Minibinder variants against a predicted bacterial phage recombinase of the RecA/RadA family

Target sequence, possibly a single domain of the recombinase: MAQNYIQPGNVIPIVAPAGGYVTEQVVKSGSIVGIALGSAPQDSICEVALEGVWQVAKATGAAWVPGDKLYWDAAALNFTKTATSNTAAGYAFASAATGDTTGQILLRQIA

Starting binder, 74 residues: SLKEAKRMRRIRRAAAQLEKLARQVAAAVDSGAGKKAKRRLRRQLKRLRRTLKKIRAPPWMRAMVQQAMNMLAQ

This is the structural model for those sequences.
Amino acid sequence: MAQNYIQPGNVIPIVAPAGGYVTEQVVKSGSIVGIALGSAPQDSICEVALEGVWQVAKATGAAWVPGDKLYWDAAALNFTKTATSNTAAGYAFASAATGDTTGQILLRQIA
Amino acid sequence: SLKEAKRMRRIRRAAAQLEKLARQVAAAVDSGAGKKAKRRLRRQLKRLRRTLKKIRAPPWMRAMVQQAMNMLAQ
């Protein structure tokens, strides 16, 4: 193991802000978008998943096909194909119809 | 089944309401809305959370409602 190795980075600790985190909520921290694996009150560490395929809220109005780039809309609390003012979070893992309110995201940290 | 189809339609409606309320919460926080407006939004979010529990929506949907309520408390 390399001497500068710390951890795999697929699950990271994030200190919960005011309001705390609840299990399964989406967490945005700077440019990082992940899923809370547990509840944490303010100032406690929450383990946040940065990878995997997750069922998530989907914005209506555009269909998804596998590979579509997805962004977290912190105002609507759902994922969208619209990049403007949103945070890149991964890719559609499966197709979803225009009117669907849920979809599947392959969570990936992308620039 | 007809029962499961009805449940899925109710979940879809609840998800649409959640998106609508989430945007209203974000706008209220950005504008520095008063306590009366925030209290009204919190009541609507609590009602939605109760509906999601009754229809046995996936737990992550209730987590999103709680996230919206936590945003109002900040």
């Amino acid at each position: 193991m390399a001497q500068n190795y710390i951890q795999p980075g697929n699950v990271i600790p994030i200190v919960a802000p005011a309001g705390g985190y609840v299990t399964e909520q989406v967490v945005k921290s700077g440019s990082i978008v992940g899923i809370a694996l547990g509840s944490a009150p303010q100032d406690s560490i929450c383990e946040v998943a940065l990878e995997g395929v997750w069922q998530v809220a989907k914005a209506t109005g555009a269909a998804w096909v596998p590979g579509d780039k997805l962004y977290w809309d912190a105002a609507a609390l759902n994922f969208t194909k619209t990049a403007t003012s949103n945070t890149a979070a991964g890719y559609a893992f499966a197709s979803a119809a225009t009117g669907d309110t849920t979809g599947q995201i392959l969570l990936r940290q992308i620039a | 089944s007809l029962k499961e189809a009805k449940r899925m339609r109710r979940i879809r409606r609840a998800a649409a309401q959640l998106e609508k309320l989430a945007r209203q919460v974000a706008a209220a926080v950005d504008s520095g809305a008063g306590k009366k407006a925030k209290r009204r939004l919190r009541r609507q979010l609590k009602r939605l959370r109760r509906t999601l529990k009754k229809i046995r929506a996936p737990p992550w949907m209730r987590a999103m409602v709680q996230q919206a309520m936590n945003m109002l408390a900040q």

The site was a patch of target strands and loops, met by two binder helices. Helix 1 lay along the target stretch from D73 to N78, which includes the nonpolar A75, A76 and L77, and also reached target T101. Helix 3 covered target strand residues E24 to V26, Q55 to A57 and T102, with the binder's C-terminal end beside the target loop holding A18 and G19. All structures and effects on binding were computed, not measured. Each trial was compared with its parent, the best design up to that point, initially the starting binder.

Trial 1. A68V enlarged a helix 3 alanine that only grazed target L77. The modelled interaction became much weaker. The variant could not be placed reliably on the target, so its contacts were unknown. A branched side chain may have been too bulky for this position.

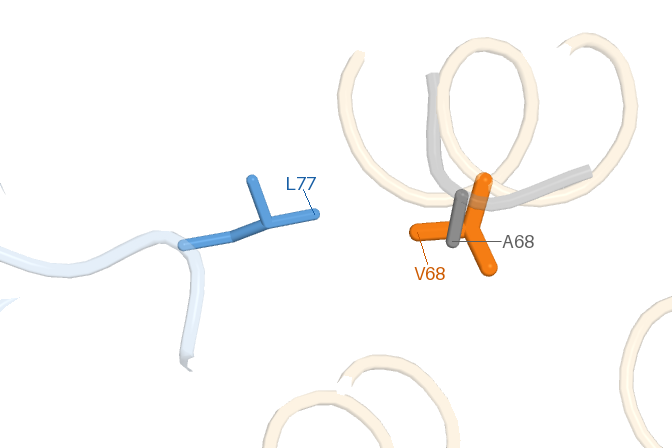
A68V beside target L77, with the old side chain in gray, the new one in orange and the target in blue. Throughout, dashed lines are the polar contacts of just the one model drawn; the text follows the consensus of the predictions, so the two can differ.

Trial 2. Q74D replaced the binder's last residue, which rested on target A18 and hydrogen-bonded to its backbone. Predicted binding was essentially unchanged, and the parent was kept. The aspartate made no lasting target contact, suggesting that the terminal hydrogen bond contributed little.

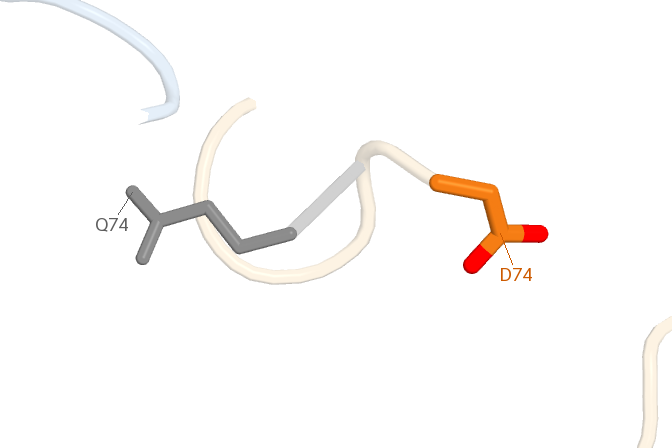
Q74D, with no target residue near enough to be drawn.

Trial 3. A68Y put an aromatic ring in place of the alanine at the edge of target L77. This was expected to hurt binding severely, and no dependable bound arrangement emerged. Together with the valine result, it suggested that position 68 had little spare room, whether against the target or within the binder's own fold.

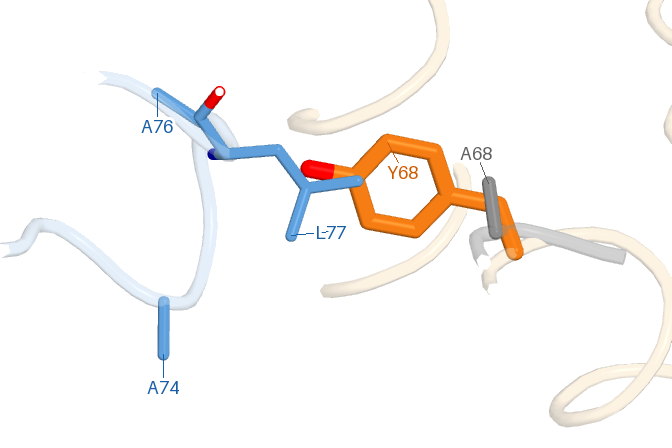
A68Y with target A74, A76 and L77.

Trial 4. N70K changed a helix 3 asparagine that lay against target G19 and hydrogen-bonded to its backbone. The modelled interaction weakened sharply, leaving the binder's placement uncertain. A long, charged lysine was probably a poor match for a spot where a compact, neutral amide had sat close to the target's main chain.

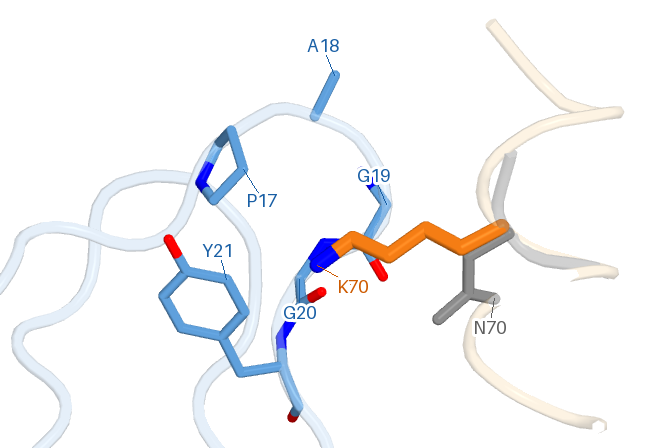
N70K beside target residues P17 through Y21.

Trial 5. R23E+N70R altered both contact helices. Binder R23, in helix 1, had formed a salt bridge with target D73, a main-chain hydrogen bond with target A75 and a contact with target A76; binder N70 had bonded to target G19. The pair was expected to hurt greatly, and the complex had no trustworthy geometry. Glutamate may have repelled target D73, and arginine may have fitted as poorly as lysine at position 70, but their effects could not be separated here.

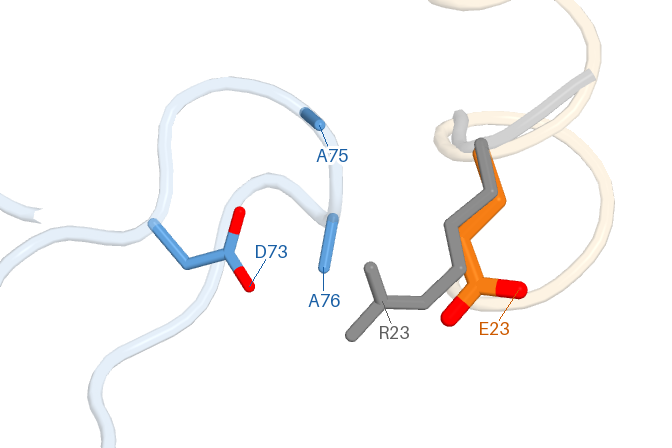
The R23E substitution of the pair, with target D73, A75 and A76.

Trial 6. A22E introduced an acid where a helix 1 alanine nestled against target A76 and L77. A far weaker modelled interaction resulted, with no well-defined binding mode. The likely cost was forcing a larger, charged group against a nonpolar surface that suited a methyl group.

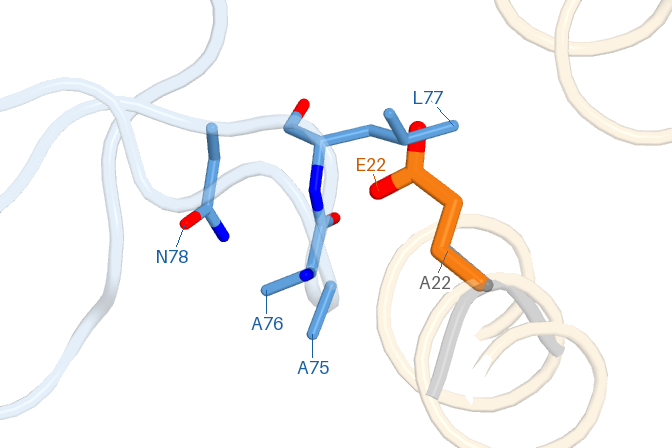
A22E with target A75, A76, L77 and N78.

Trial 7. A63V added two methyl groups to a helix 3 residue resting on target Q25. The modelled interaction grew stronger, and this variant became the parent. Valine kept that contact, perhaps covering the strand surface more fully. Elsewhere, binder R23 gained packing against target A75, while binder W60 lost its contacts with target E24 and its hydrogen bond to target Q55.

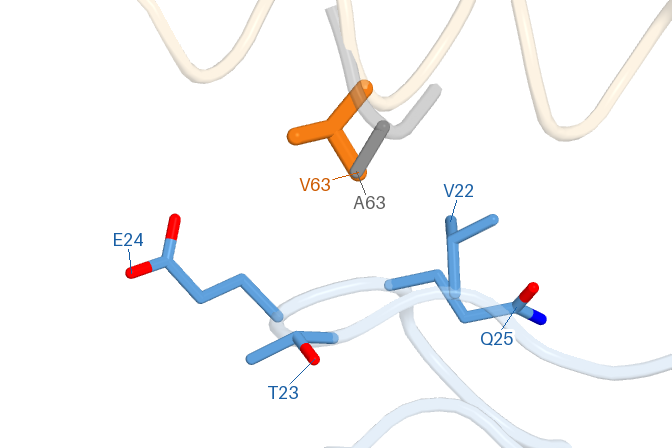
A63V with target V22, T23, E24 and Q25.

Trial 8. R23E, now alone on the A63V parent, reversed the charge of the residue that paired with target D73 and lay over target A75 and A76. It was expected to hurt badly, and the binder found no reliable position. The substitution was thus damaging without N70R, plausibly because it turned a salt bridge into two facing acids.

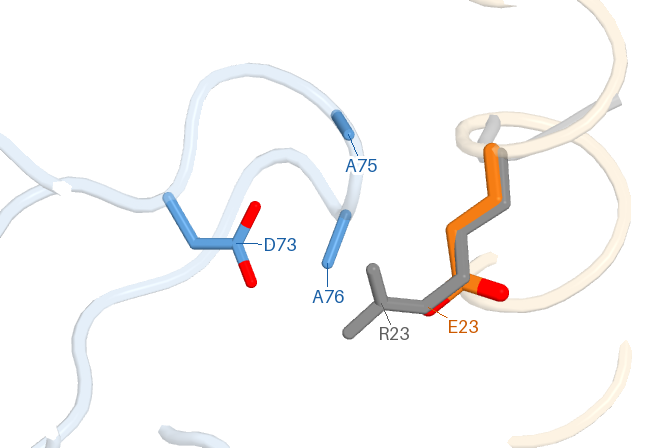
R23E with target D73, A75 and A76.

Trial 9. R23K kept the positive charge opposite target D73 but shortened the side chain. The modelled interaction was much weaker. Lysine retained the main-chain hydrogen bond to target A75 and the contact with target A76, but lost the salt bridge and the packing on A75. Charge alone seemed insufficient; arginine's reach and broad guanidinium group probably mattered.

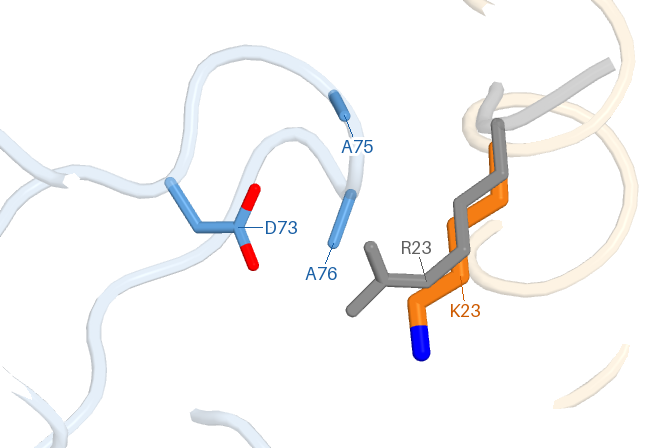
R23K with target D73, A75 and A76.

Trial 10. A15K lengthened a helix 1 alanine that sat against target T101. The substitution was expected to hurt considerably. No clear docking geometry remained to inspect, although a long, charged side chain could have crowded the close approach between helix and target loop.

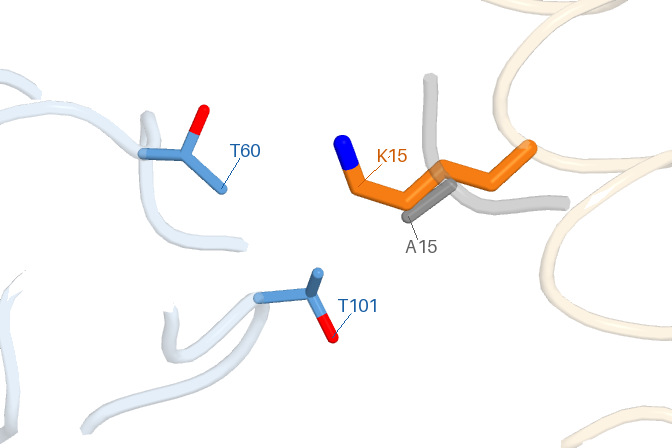
A15K with target T60 and T101.

Trial 11. S1Y changed the binder's first residue, which had no persistent contact with the target. The modelled interaction weakened greatly. Tyrosine did not engage the target either; binder Q66 picked up a contact with target V22, and binder R23 stopped packing against target A75. These small shifts did not explain so large a loss.

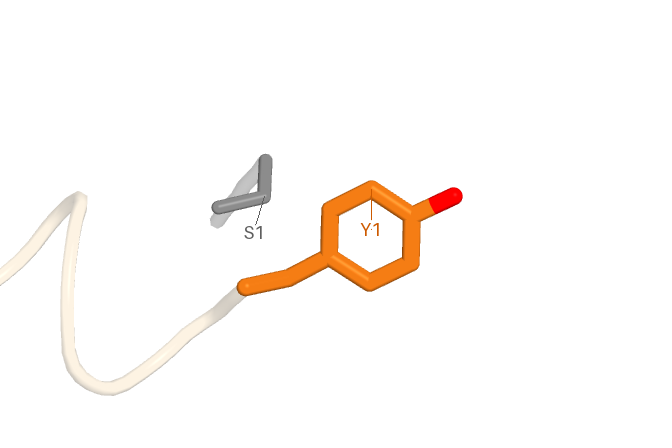
S1Y, with no target residue close enough to be shown.

Trial 12. A26L placed a larger hydrophobic group at a helix 1 position touching target A75. The result was a much weaker modelled interaction and an unresolved binding orientation. Two facing alanines allow their backbones to come close, and leucine may have pushed them apart.

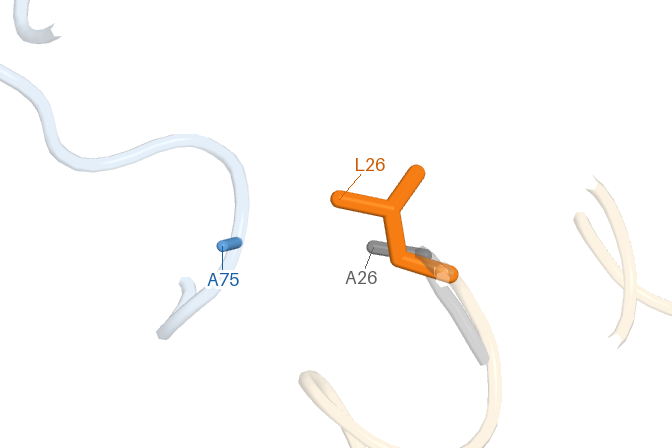
A26L beside target A75.

Trial 13. Q67M removed the amide of a helix 3 glutamine that lay on target Q25 and hydrogen-bonded to the backbone of target V26. This was expected to hurt severely, and the variant could not be positioned with confidence. Methionine has a similar length but cannot reproduce an amide's hydrogen bonding, which pointed to that bond as important.

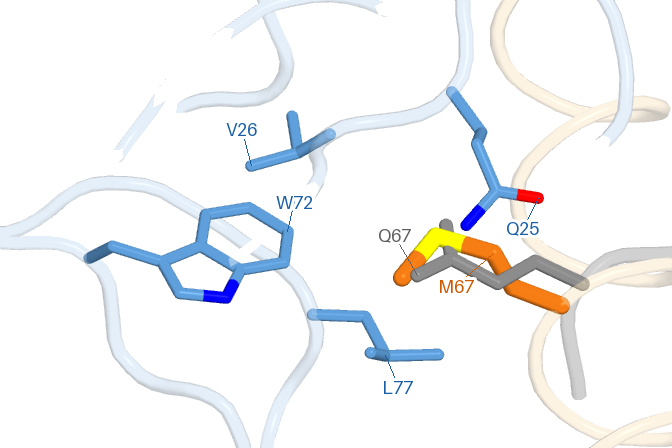
Q67M with target Q25, V26, W72 and L77.

Trial 14. Q67N preserved the amide that had reached target V26 but shortened its stalk by one carbon. The modelled interaction became far weaker, again without a settled pose. Taken together, the two variants suggested that position 67 needed both the amide and enough length to deliver it to the target backbone.

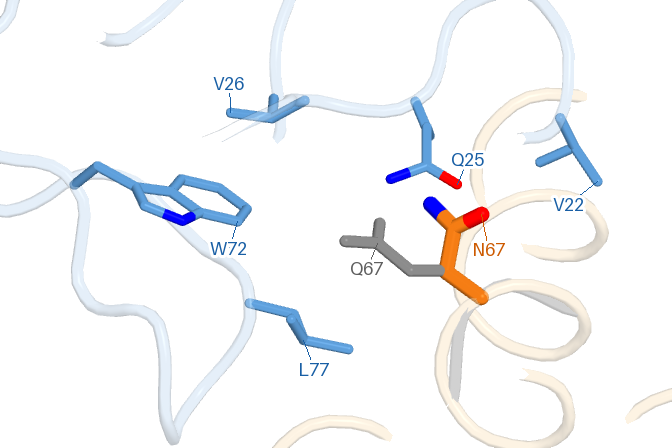
Q67N with target V22, Q25, V26, W72 and L77.

Trial 15. E19M+M64W replaced a helix 1 glutamate, which touched target A76 and hydrogen-bonded to target N78, and a helix 3 methionine lying against target L77. The combination was expected to hurt greatly and gave no reliable complex. Tryptophan may have been too large beside target L77, or the glutamate's polarity may have been missed; neither substitution was tested alone.

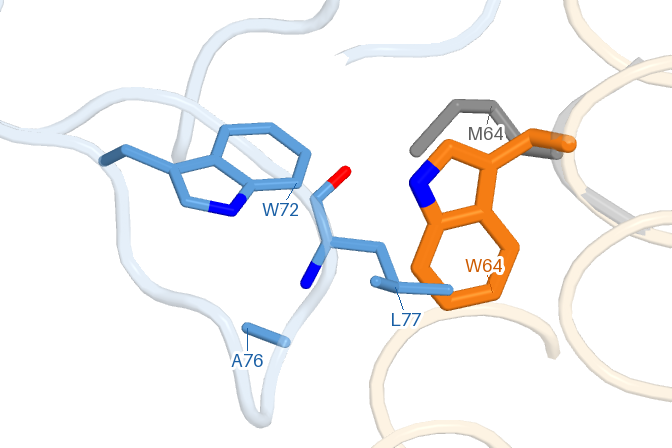
M64W with target W72, A76 and L77.

Trial 16. R12Q+Q74W exchanged a helix 1 arginine resting on target T101 and the terminal glutamine bonded to target A18. The modelled interaction weakened by a wide margin. Binder Q12 only brushed target G99, and W74 held no consistent contact. The tolerance of Q74D argued against the lost terminal bond as the cause, leaving arginine's removal, tryptophan's bulk or both as candidates.

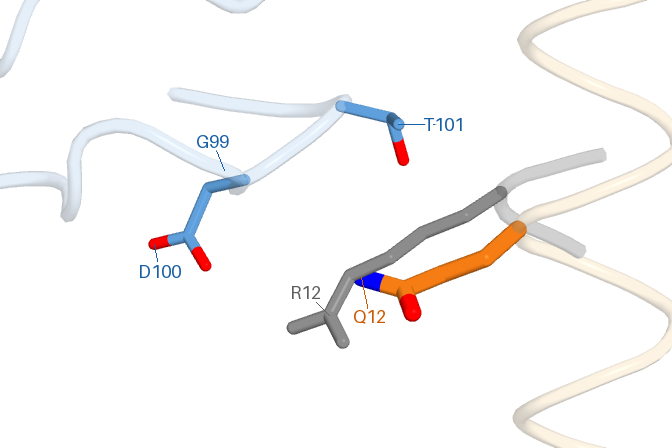
R12Q with target G99, D100 and T101.

Trial 17. M64N put a short polar side chain in place of the methionine against target L77. It was expected to help, and was carried forward with A63V. Asparagine still touched target L77 and added a hydrogen bond to its backbone, a likely source of the gain. Binder W60 also traded its packing on target T102 for a hydrogen bond, and binder Q66 came against target V22.

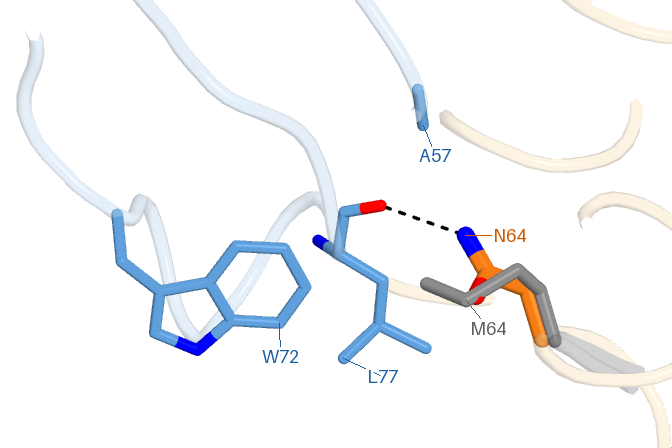
M64N with target A57, W72 and L77.

Trial 18. A15S+W60P changed the helix 1 alanine on target T101 and a tryptophan near the start of helix 3, which by then touched target A57 and T101 and hydrogen-bonded to target T102. The modelled interaction got stronger, and both substitutions were kept. Serine stayed on target T101, while proline settled against target Q55, V56, A57 and T102. Binder I11, R12 and P58 gained contacts with target T101, G99 and T102, respectively, while the hydrogen bonds from binder E19 to target N78 and from binder N70 to target G19 disappeared. Proline often suits a helix's first turn and may have allowed a closer fit, but neither substitution could be credited alone.

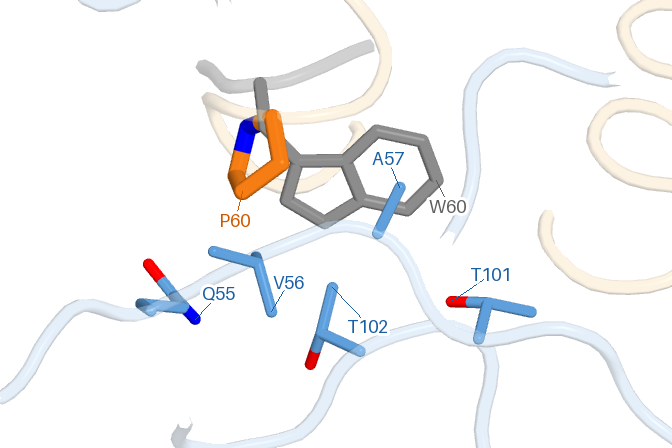
W60P with target Q55, V56, A57, T101 and T102.

The best design overall was A15S+W60P+A63V+M64N. Its interface was predicted with confidence, and its modelled interaction was far stronger than that of the starting binder.

Final sequence: SLKEAKRMRRIRRASAQLEKLARQVAAAVDSGAGKKAKRRLRRQLKRLRRTLKKIRAPPPMRVNVQQAMNMLAQ

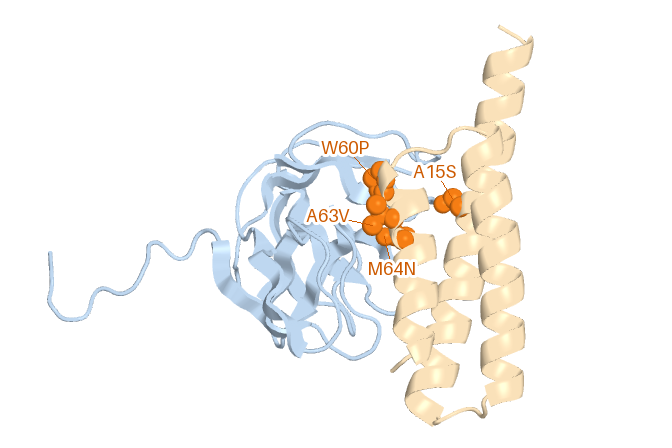
The whole final complex, with the target in pale blue, the binder in pale orange and the side chains that differ from the start as orange spheres.

Against this target, the predictions favored compact side chains at close contacts and polar groups of well-matched length. On binder helix 1, that meant arginine at 23 to reach target D73, alanines at 22 and 26 against target A75 to L77, and a small residue at 15 beside target T101. On helix 3, they favored glutamine at 67 and asparagine at 64, bonding to the backbones of target V26 and L77, with valine at 63 over target E24 and Q25. Proline at 60, against target Q55 to A57, was favored in combination with serine at 15. Alanine at 68 and asparagine at 70 were best retained, whereas the contact made by binder Q74 appeared dispensable.

The predictions argued against added bulk at binder positions 26 and 68, acids at 22 and 23, and lysine at 15 or 70. They also disfavored the seemingly conservative R23K and Q67N, which kept a charge or an amide but probably lacked the reach to place it where this target could use it.